Client: What is the target?

Consultant: A TNase-like domain-containing protein from Sauria, possibly just one domain of it. Its site is a largely hydrophobic stretch of strands, with neighboring loops and a helix.

Client: The target sequence is: MYIILGNSNGLLLVRLAGVELTSDGVIWLKEEMKPSQMIWFQLLGRKESALDCFVIVKKGRFSSICLNEEILRQGLGKTVCIEGLAHESWIYWKLHKRLLQAEMKAVKKRKGIWKEETFIEKLKEHISNYRFIQKLKQFAIWLRNRL

The starting 71-residue minibinder is: MSFEAILRELRERIMKIIDDYDPDDVIRIMFEIEDGYLYVYVESSKKRLKRKVPLDPKTVEEWQQALVSVE

Structure prediction before any mutation:
């Protein structure tokens, strides 16, 4: 998943470092980024002509957000390895920890995918329990008839 | 100079700064569109690039919608 700066023949191809976006995350990102906003990037790595970055957007005079963390905080993606950094480096662990902490906030608050997955899983369990109970009733009837 | 040629020049200059990148260095790349201009600022510990690029009026709306696109 890429953020493209400029058009398709354009300036830079940028990825959100350490984040795997969902489709809802892509939609949110498109709505969150405005062309008139001040955007800056912290370069962490380079792979396949793409730049792996933390992306920071200025929201106001004294406020900014890191899109990598905010996407995770909203449950719109999952934390993955930051490519291009050695796993032993302290900067890798510092940044990876920030992403995991943002993701854990989404899990605790049941945001995004953590809400929908839980709801769908509860619904699937309800249906499975009903079907399982019906099978047990049928099996019990079958046993009684054998006696 | 066409808008696409300006973009290619900017990319080449940005990539030169990145190619000199020290893994322990922090590279900051900043973009802003304001009043029909594209502002580009790239900073590392070794080099700085500041560029102010006039936008073609026909492309301003396209750029305001597509400066950052997600694929």
């Amino acid at each position: 998943m890429y953020i493209i700066l400029g058009n398709s023949n354009g300036l830079l191809l940028v990825r959100l470092a350490g984040v795997e976006l969902t489709s809802d995350g892509v939609i949110w990102l498109k709505e969150e980024m405005k062309p008139s906003q001040m955007i800056w990037f912290q370069l962490l790595g380079r792979k396949e002509s793409a730049l792996d970055c933390f992306v920071i957007v200025k929201k106001g005079r004294f406020s900014s957000i890191c899109l990598n963390e905010e996407i995770l905080r909203q449950g719109l993606g999952k934390t993955v390895c930051i490519e291009g950094l050695a796993h032993e480096s302290w900067i890798y662990w510092k940044l990876h920890k920030r992403l995991l902490q943002a993701e854990m906030k989404a899990v605790k608050k049941r945001k995004g995918i953590w809400k929908e997955e839980t709801f769908i899983e509860k619904l699937k369990e309800h249906i499975s329990n009903y079907r399982f109970i019906q099978k047990l009733k049928q099996f019990a009837i079958w046993l009684r008839n054998r006696l | 100079m066409s808008f696409e040629a300006i973009l290619r020049e900017l990319r080449e200059r940005i990539m030169k700064i990145i190619d000199d990148y020290d893994p322990d260095d922090v590279i900051r790349i900043m973009f802003e569109i304001e009043d029909g201009y594209l502002y580009v600022y790239v900073e590392s510990s070794k080099k700085r690039l500041k560029r102010k690029v006039p936008l073609d009026p026909k492309t301003v709306e396209e750029w305001q919608q597509a400066l950052v696109s997600v694929e």

How do they meet?

Consultant: The binder's first strand pairs with target I39 and F41, its first helix covers L11, L12, L43 and L51, and its tail follows the target's N-terminus. All structures and binding effects here are computed estimates, untested by experiment.

Client: In the first round, do R11Y, I18D and L67I damage the interface?

Consultant: Yes, predicted binding suffers badly, and the starting design stays. Binder R11 touched target L11, I18 covered L43 and L51, and L67 met G6 and P35. The variant has no reliable placement. Aspartate against leucines is a plausible culprit, though the substitutions aren't separated.

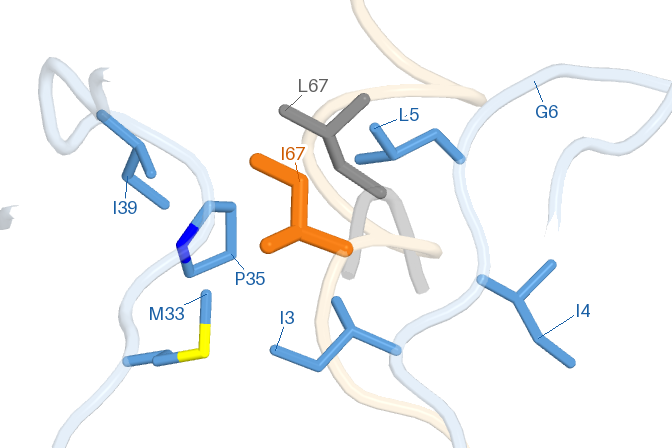
L67I near target L5, G6 and P35, with the old side chain gray, the new orange and target residues blue. Here and below, any dashes link polar atoms that lie close in one sampled model; the discussion ignores those that don't recur across predictions.

Client: With R11M, I33S and V70I, is predicted binding tighter or looser?

Consultant: Looser, so they are dropped. Besides R11's contact, binder I33 rested on target P35, and V70 on M1, V26, L29 and K30. Serine may give up useful hydrophobic surface, but the modeled complex is too uncertain to tell.

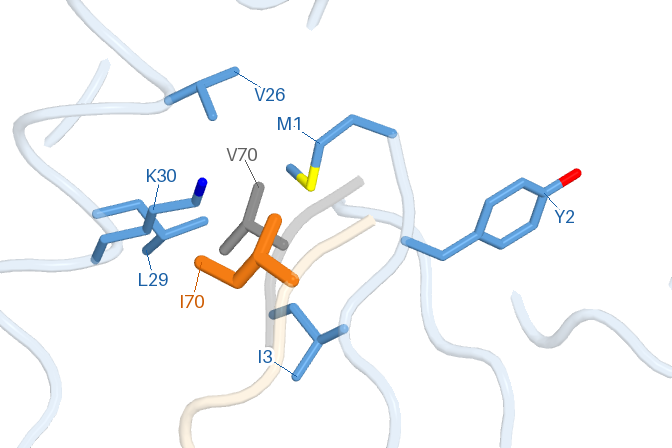
V70I among target M1, V26, L29 and K30.

Client: How do you rate I29T?

Consultant: Very harmful, most likely, and not kept. Binder I29 lies against target L12 and F41, hydrogen-bonding to F41's backbone. With threonine, no convincing complex emerges. It keeps the branched shape but is smaller and polar, suggesting this spot needs hydrophobic bulk.

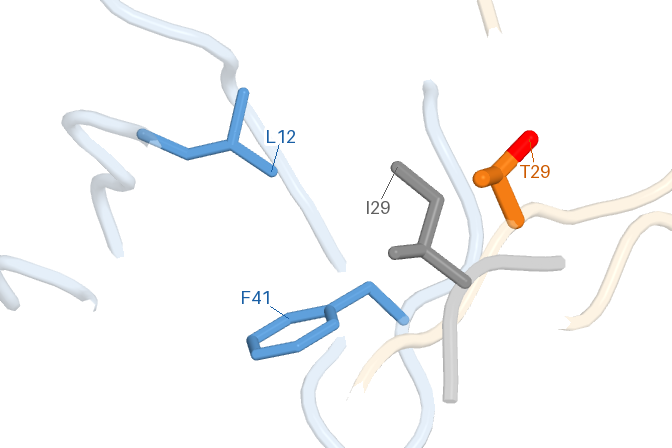
I29T, overlaid on the earlier complex, beside target L12 and F41.

Client: Which should bind more tightly, the starting design or one with V26I and F31W?

Consultant: The variant, by prediction, and it becomes the working design. Binder I26 still touches target Q42. On the strand, W31 keeps phenylalanine's contacts with L11, L12 and F41 and the backbone bond to I39, though not L5. The larger ring may fill this hydrophobic patch better, but either substitution could be responsible.

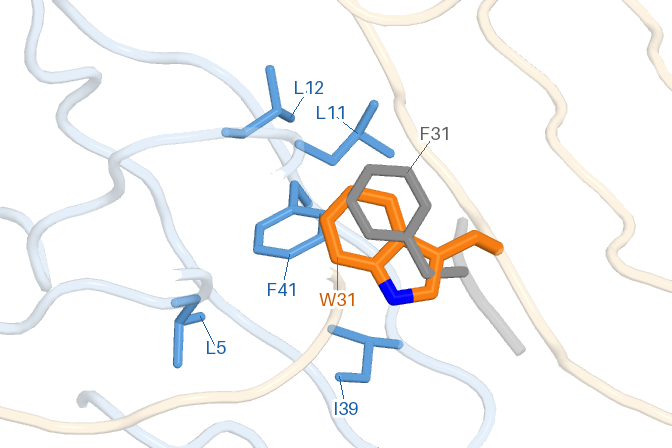
F31W among target L5, L11, L12, I39 and F41.

Client: Does Y21A damage the interface?

Consultant: No, predicted binding improves greatly, and it is carried forward. In the working design this loop tyrosine only grazes target L44, and alanine makes no lasting contact. Elsewhere, binder Y41 gains contact with target W40. Removing a bulky, little-used ring may let the binder settle better.

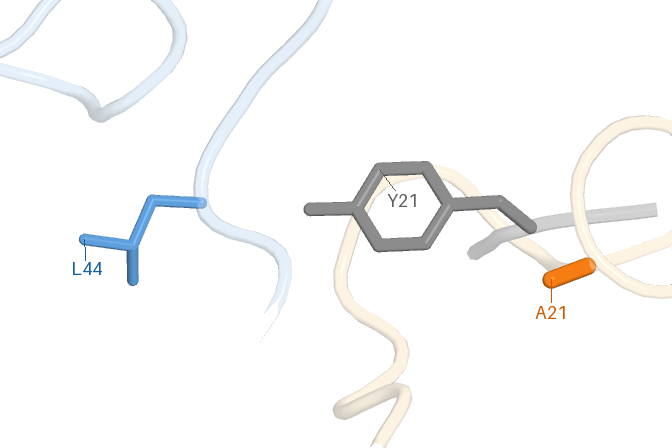
Y21A near target L44.

Client: Do I27L and I29E tighten or loosen predicted binding?

Consultant: They loosen it sharply, so neither stays. Binder I27 held target L43 through packing and a backbone bond, and I29 covered L12 and F41. The variant finds no dependable fit. Burying glutamate there is probably costly, consistent with I29T, though I27L may contribute.

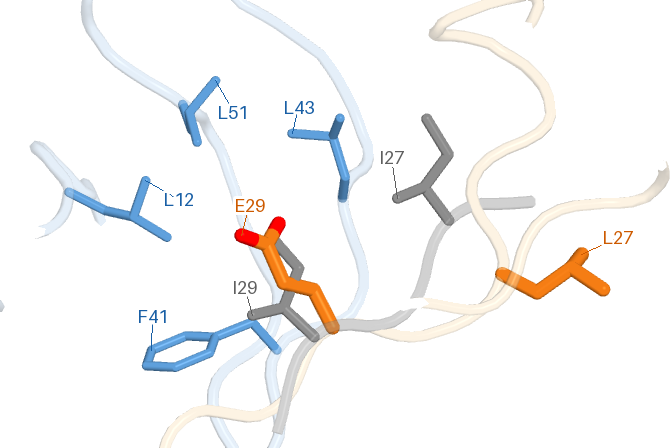
I29E and I27L, overlaid on the earlier complex, near target L12, F41 and L43.

Client: Rate R11S, M30N and V68I together.

Consultant: Strongly harmful in the prediction, and discarded. Binder R11 hydrogen-bonded to the backbone of target G10 and L11, M30 lay across M38 and W40, and V68 brushed M33. The new arrangement is uncertain, but short, polar serine and asparagine would plausibly cover less hydrophobic surface.

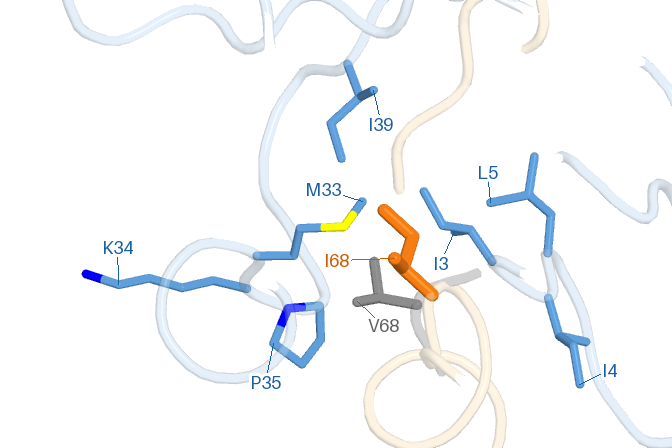
V68I near target I3, L5 and M33.

Client: Compare the working design with a variant carrying L67F, S69N and V70I.

Consultant: The working design should bind more tightly, and stays. The original residues only skimmed the target. Binder F67 now reaches target L5, M33, K34, P35 and I39, N69 hydrogen-bonds to I4 and N7, and I70 meets M1, V26, L29 and K30. These richer contacts don't explain the decline.

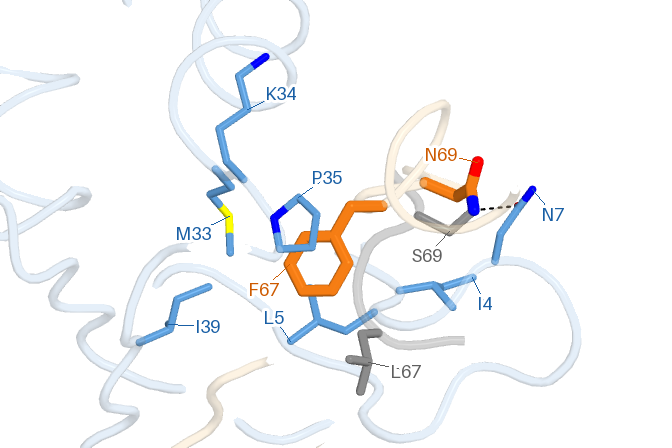
L67F and S69N near target I4, N7, M33 and P35, with the old binder overlaid on the new complex.

Client: Does the reversion W31F damage the interface?

Consultant: Yes, binding likely suffers, so tryptophan stays. Binder W31 currently touches target L5 and L11; phenylalanine keeps those and the I39 backbone bond, adding L12 and F41. That doesn't explain the loss, but this lone substitution suggests tryptophan contributed to the earlier gain.

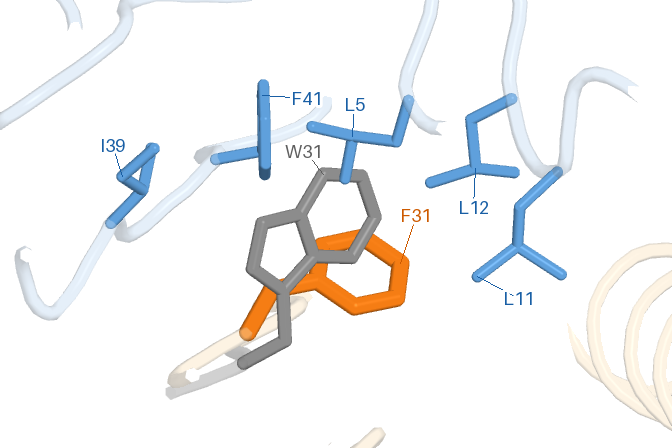
W31F among target L5, L11, L12 and F41.

Client: Is R28V expected to bind more tightly or more loosely?

Consultant: Far more loosely, by prediction, so arginine stays. Both side chains touch target W40 from the binder's strand, but binder Y41 loses its W40 contact. Arginine's long chain and flat, charged tip suit an aromatic face, and may also help position Y41.

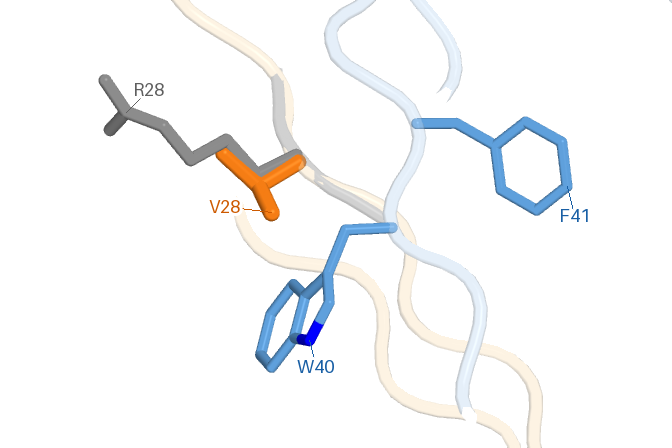
R28V beside target W40 and F41.

Client: How do M30Y, V68M and S69L rate?

Consultant: Very harmful, most likely, and none is kept. Binder Y30 still covers target M38 and W40, while M68 settles against M33 and I39, and L69 against I4. Despite that firmer tail contact, binder Y41 again leaves W40. The stiff ring at 30 might displace it, though nothing isolates that.

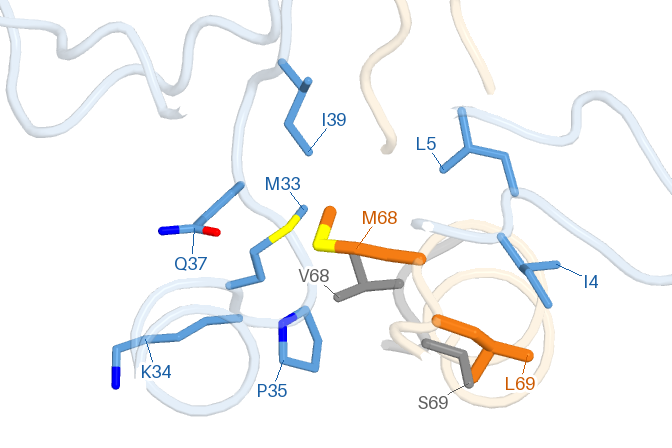
V68M and S69L near target I4, M33 and I39.

Client: Which comes out ahead, the working design or E32K with L67Y?

Consultant: Neither; predicted binding is about equal, so the working design stands. Binder position 32 touches target M38 with either charge. Y67 reaches L5, M33, K34 and P35, where leucine only brushed L5, but binder I29 loses L12 and Q64 loses P35. Gains and losses may cancel.

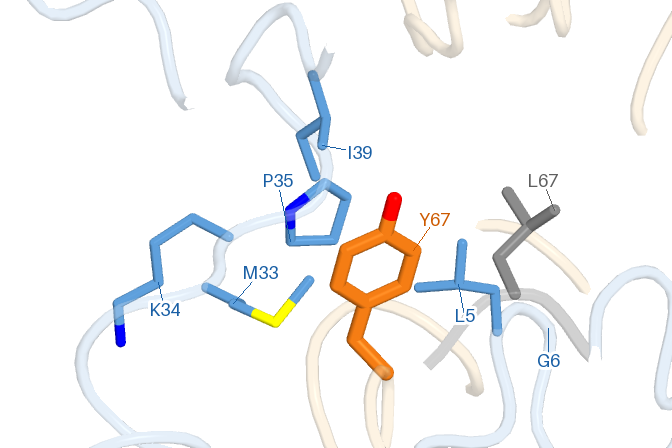
L67Y near target L5, M33 and P35, with the old binder overlaid on the new complex.

Client: Do L10D, R11E and M15R damage the interface?

Consultant: Yes, severely in the prediction, and they are dropped. On the binder's first helix, D10 nearly loses target L11, and E11 forfeits arginine's backbone hydrogen bonds. R15 trades methionine's R46 contact for S49's backbone, and binder D19's salt bridge with R46 disappears. Acids beside a leucine, and arginine near arginine, could each hurt.

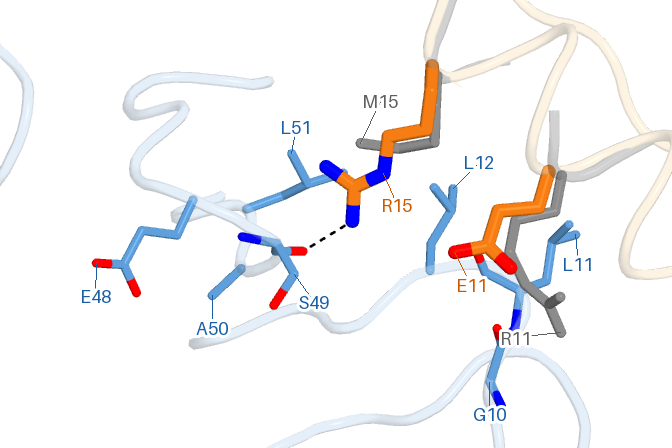
M15R and R11E near target G10, L11 and S49.

Client: Is predicted binding tighter or looser with I27V, L67M and E71Q?

Consultant: Tighter, and all three join the working design. Binder V27 preserves the packing and backbone bond with target L43. M67, replacing a loosely engaged leucine, touches M33 and bonds to I4's backbone, while Q71 rests more fully on Y2 than glutamate did. The tail may be better seated, but no single substitution can take credit.

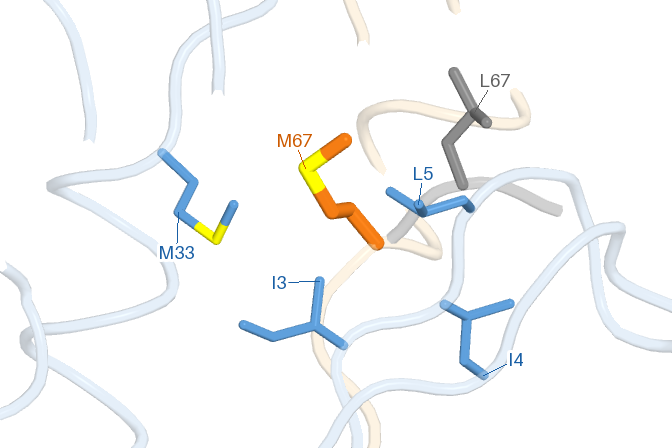
L67M near target I4 and M33, with the old binder overlaid on the new complex.

Client: Rate R11Y on its own.

Consultant: Neutral, most likely, so arginine remains. Binder Y11 loses the hydrogen bond to target L11's backbone but still lies against that leucine. Covering L11 may matter more than the bond. This also points toward I18D or L67I in the first round, although the background differed.

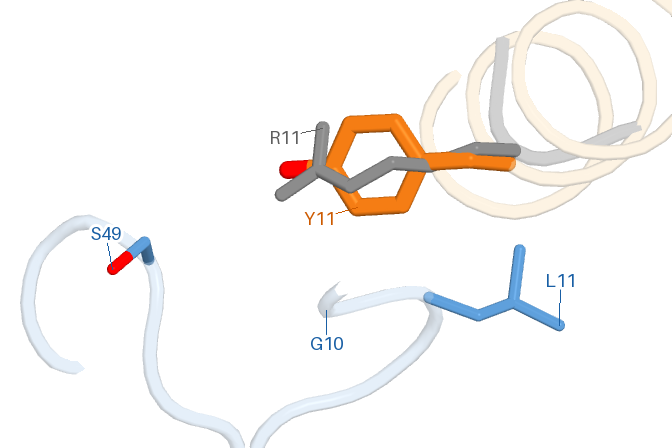
R11Y near target G10, L11 and S49.

Client: Compare L10Y plus S69W with the working design.

Consultant: The working design is predicted to bind much more tightly, and stays. Binder Y10 slips off target L11. W69 touches I3 instead of I4, without serine's backbone bond to Y2, while binder M67 loses its I4 bond and V68 loses L29. The bulky ring may dislodge the tail, though L10Y could also hurt.

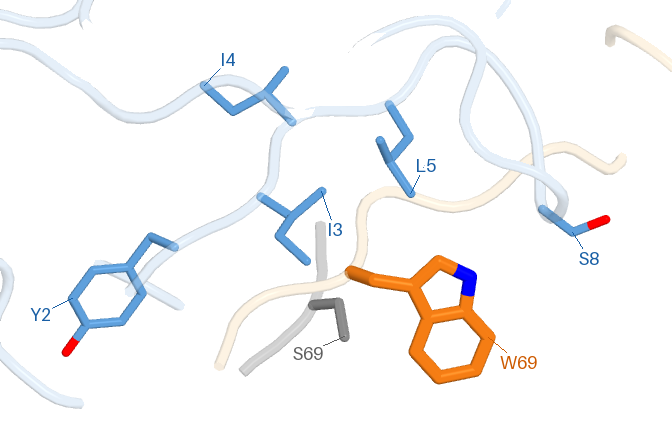
S69W near target Y2, I3 and I4.

Client: Do W31F, E32I and S69N damage the interface?

Consultant: Yes, predicted binding falls steeply, and they are rejected. Binder F31 trades target L11 for F41, while I32 and N69 preserve the old contacts with M38, Y2 and I4. Binder Y41 loses W40. W31F was unfavorable alone, so it probably explains part of this.

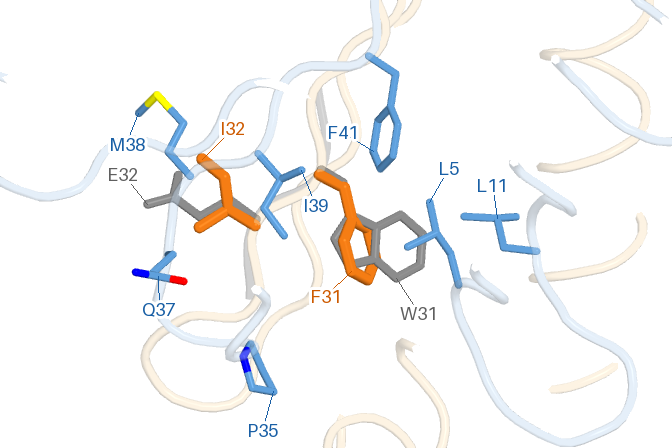
W31F and E32I near target L11, M38 and F41.

Client: Which design is best overall?

Consultant: The one carrying Y21A, V26I, I27V, F31W, L67M and E71Q. It has a confidently modeled interface and is predicted to bind far better than the start.

Its sequence is: MSFEAILRELRERIMKIIDDADPDDIVRIMWEIEDGYLYVYVESSKKRLKRKVPLDPKTVEEWQQAMVSVQ

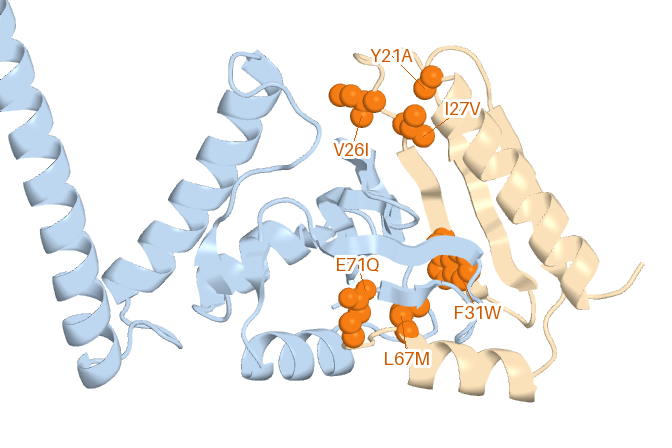
The final complex, with the target pale blue, the binder pale orange and side chains changed from the start as orange spheres.

Client: What does this target want from a binder?

Consultant: The predictions favor backbone pairing with target I39, F41 and L43, supported by hydrophobic side chains: valine or isoleucine at binder 27, isoleucine at 29, and tryptophan over phenylalanine at 31. They favor surrounding target W40 with binder R28, M30 and Y41; each variant seen to lose that tyrosine contact fares much worse.

On the first helix, the favored design keeps hydrophobic L10, I14 and I18 against the target's leucines and D19 paired with R46, while position 11 accepts arginine or tyrosine. Alanine beats tyrosine at 21. The tail, with M67, S69 and Q71, follows target Y2 and I4.

The predictions argue against polar residues at 29, shortening R28 to valine and, less certainly, acids facing the leucines or bulk at 69. Extra tail contacts alone don't guarantee better predicted binding.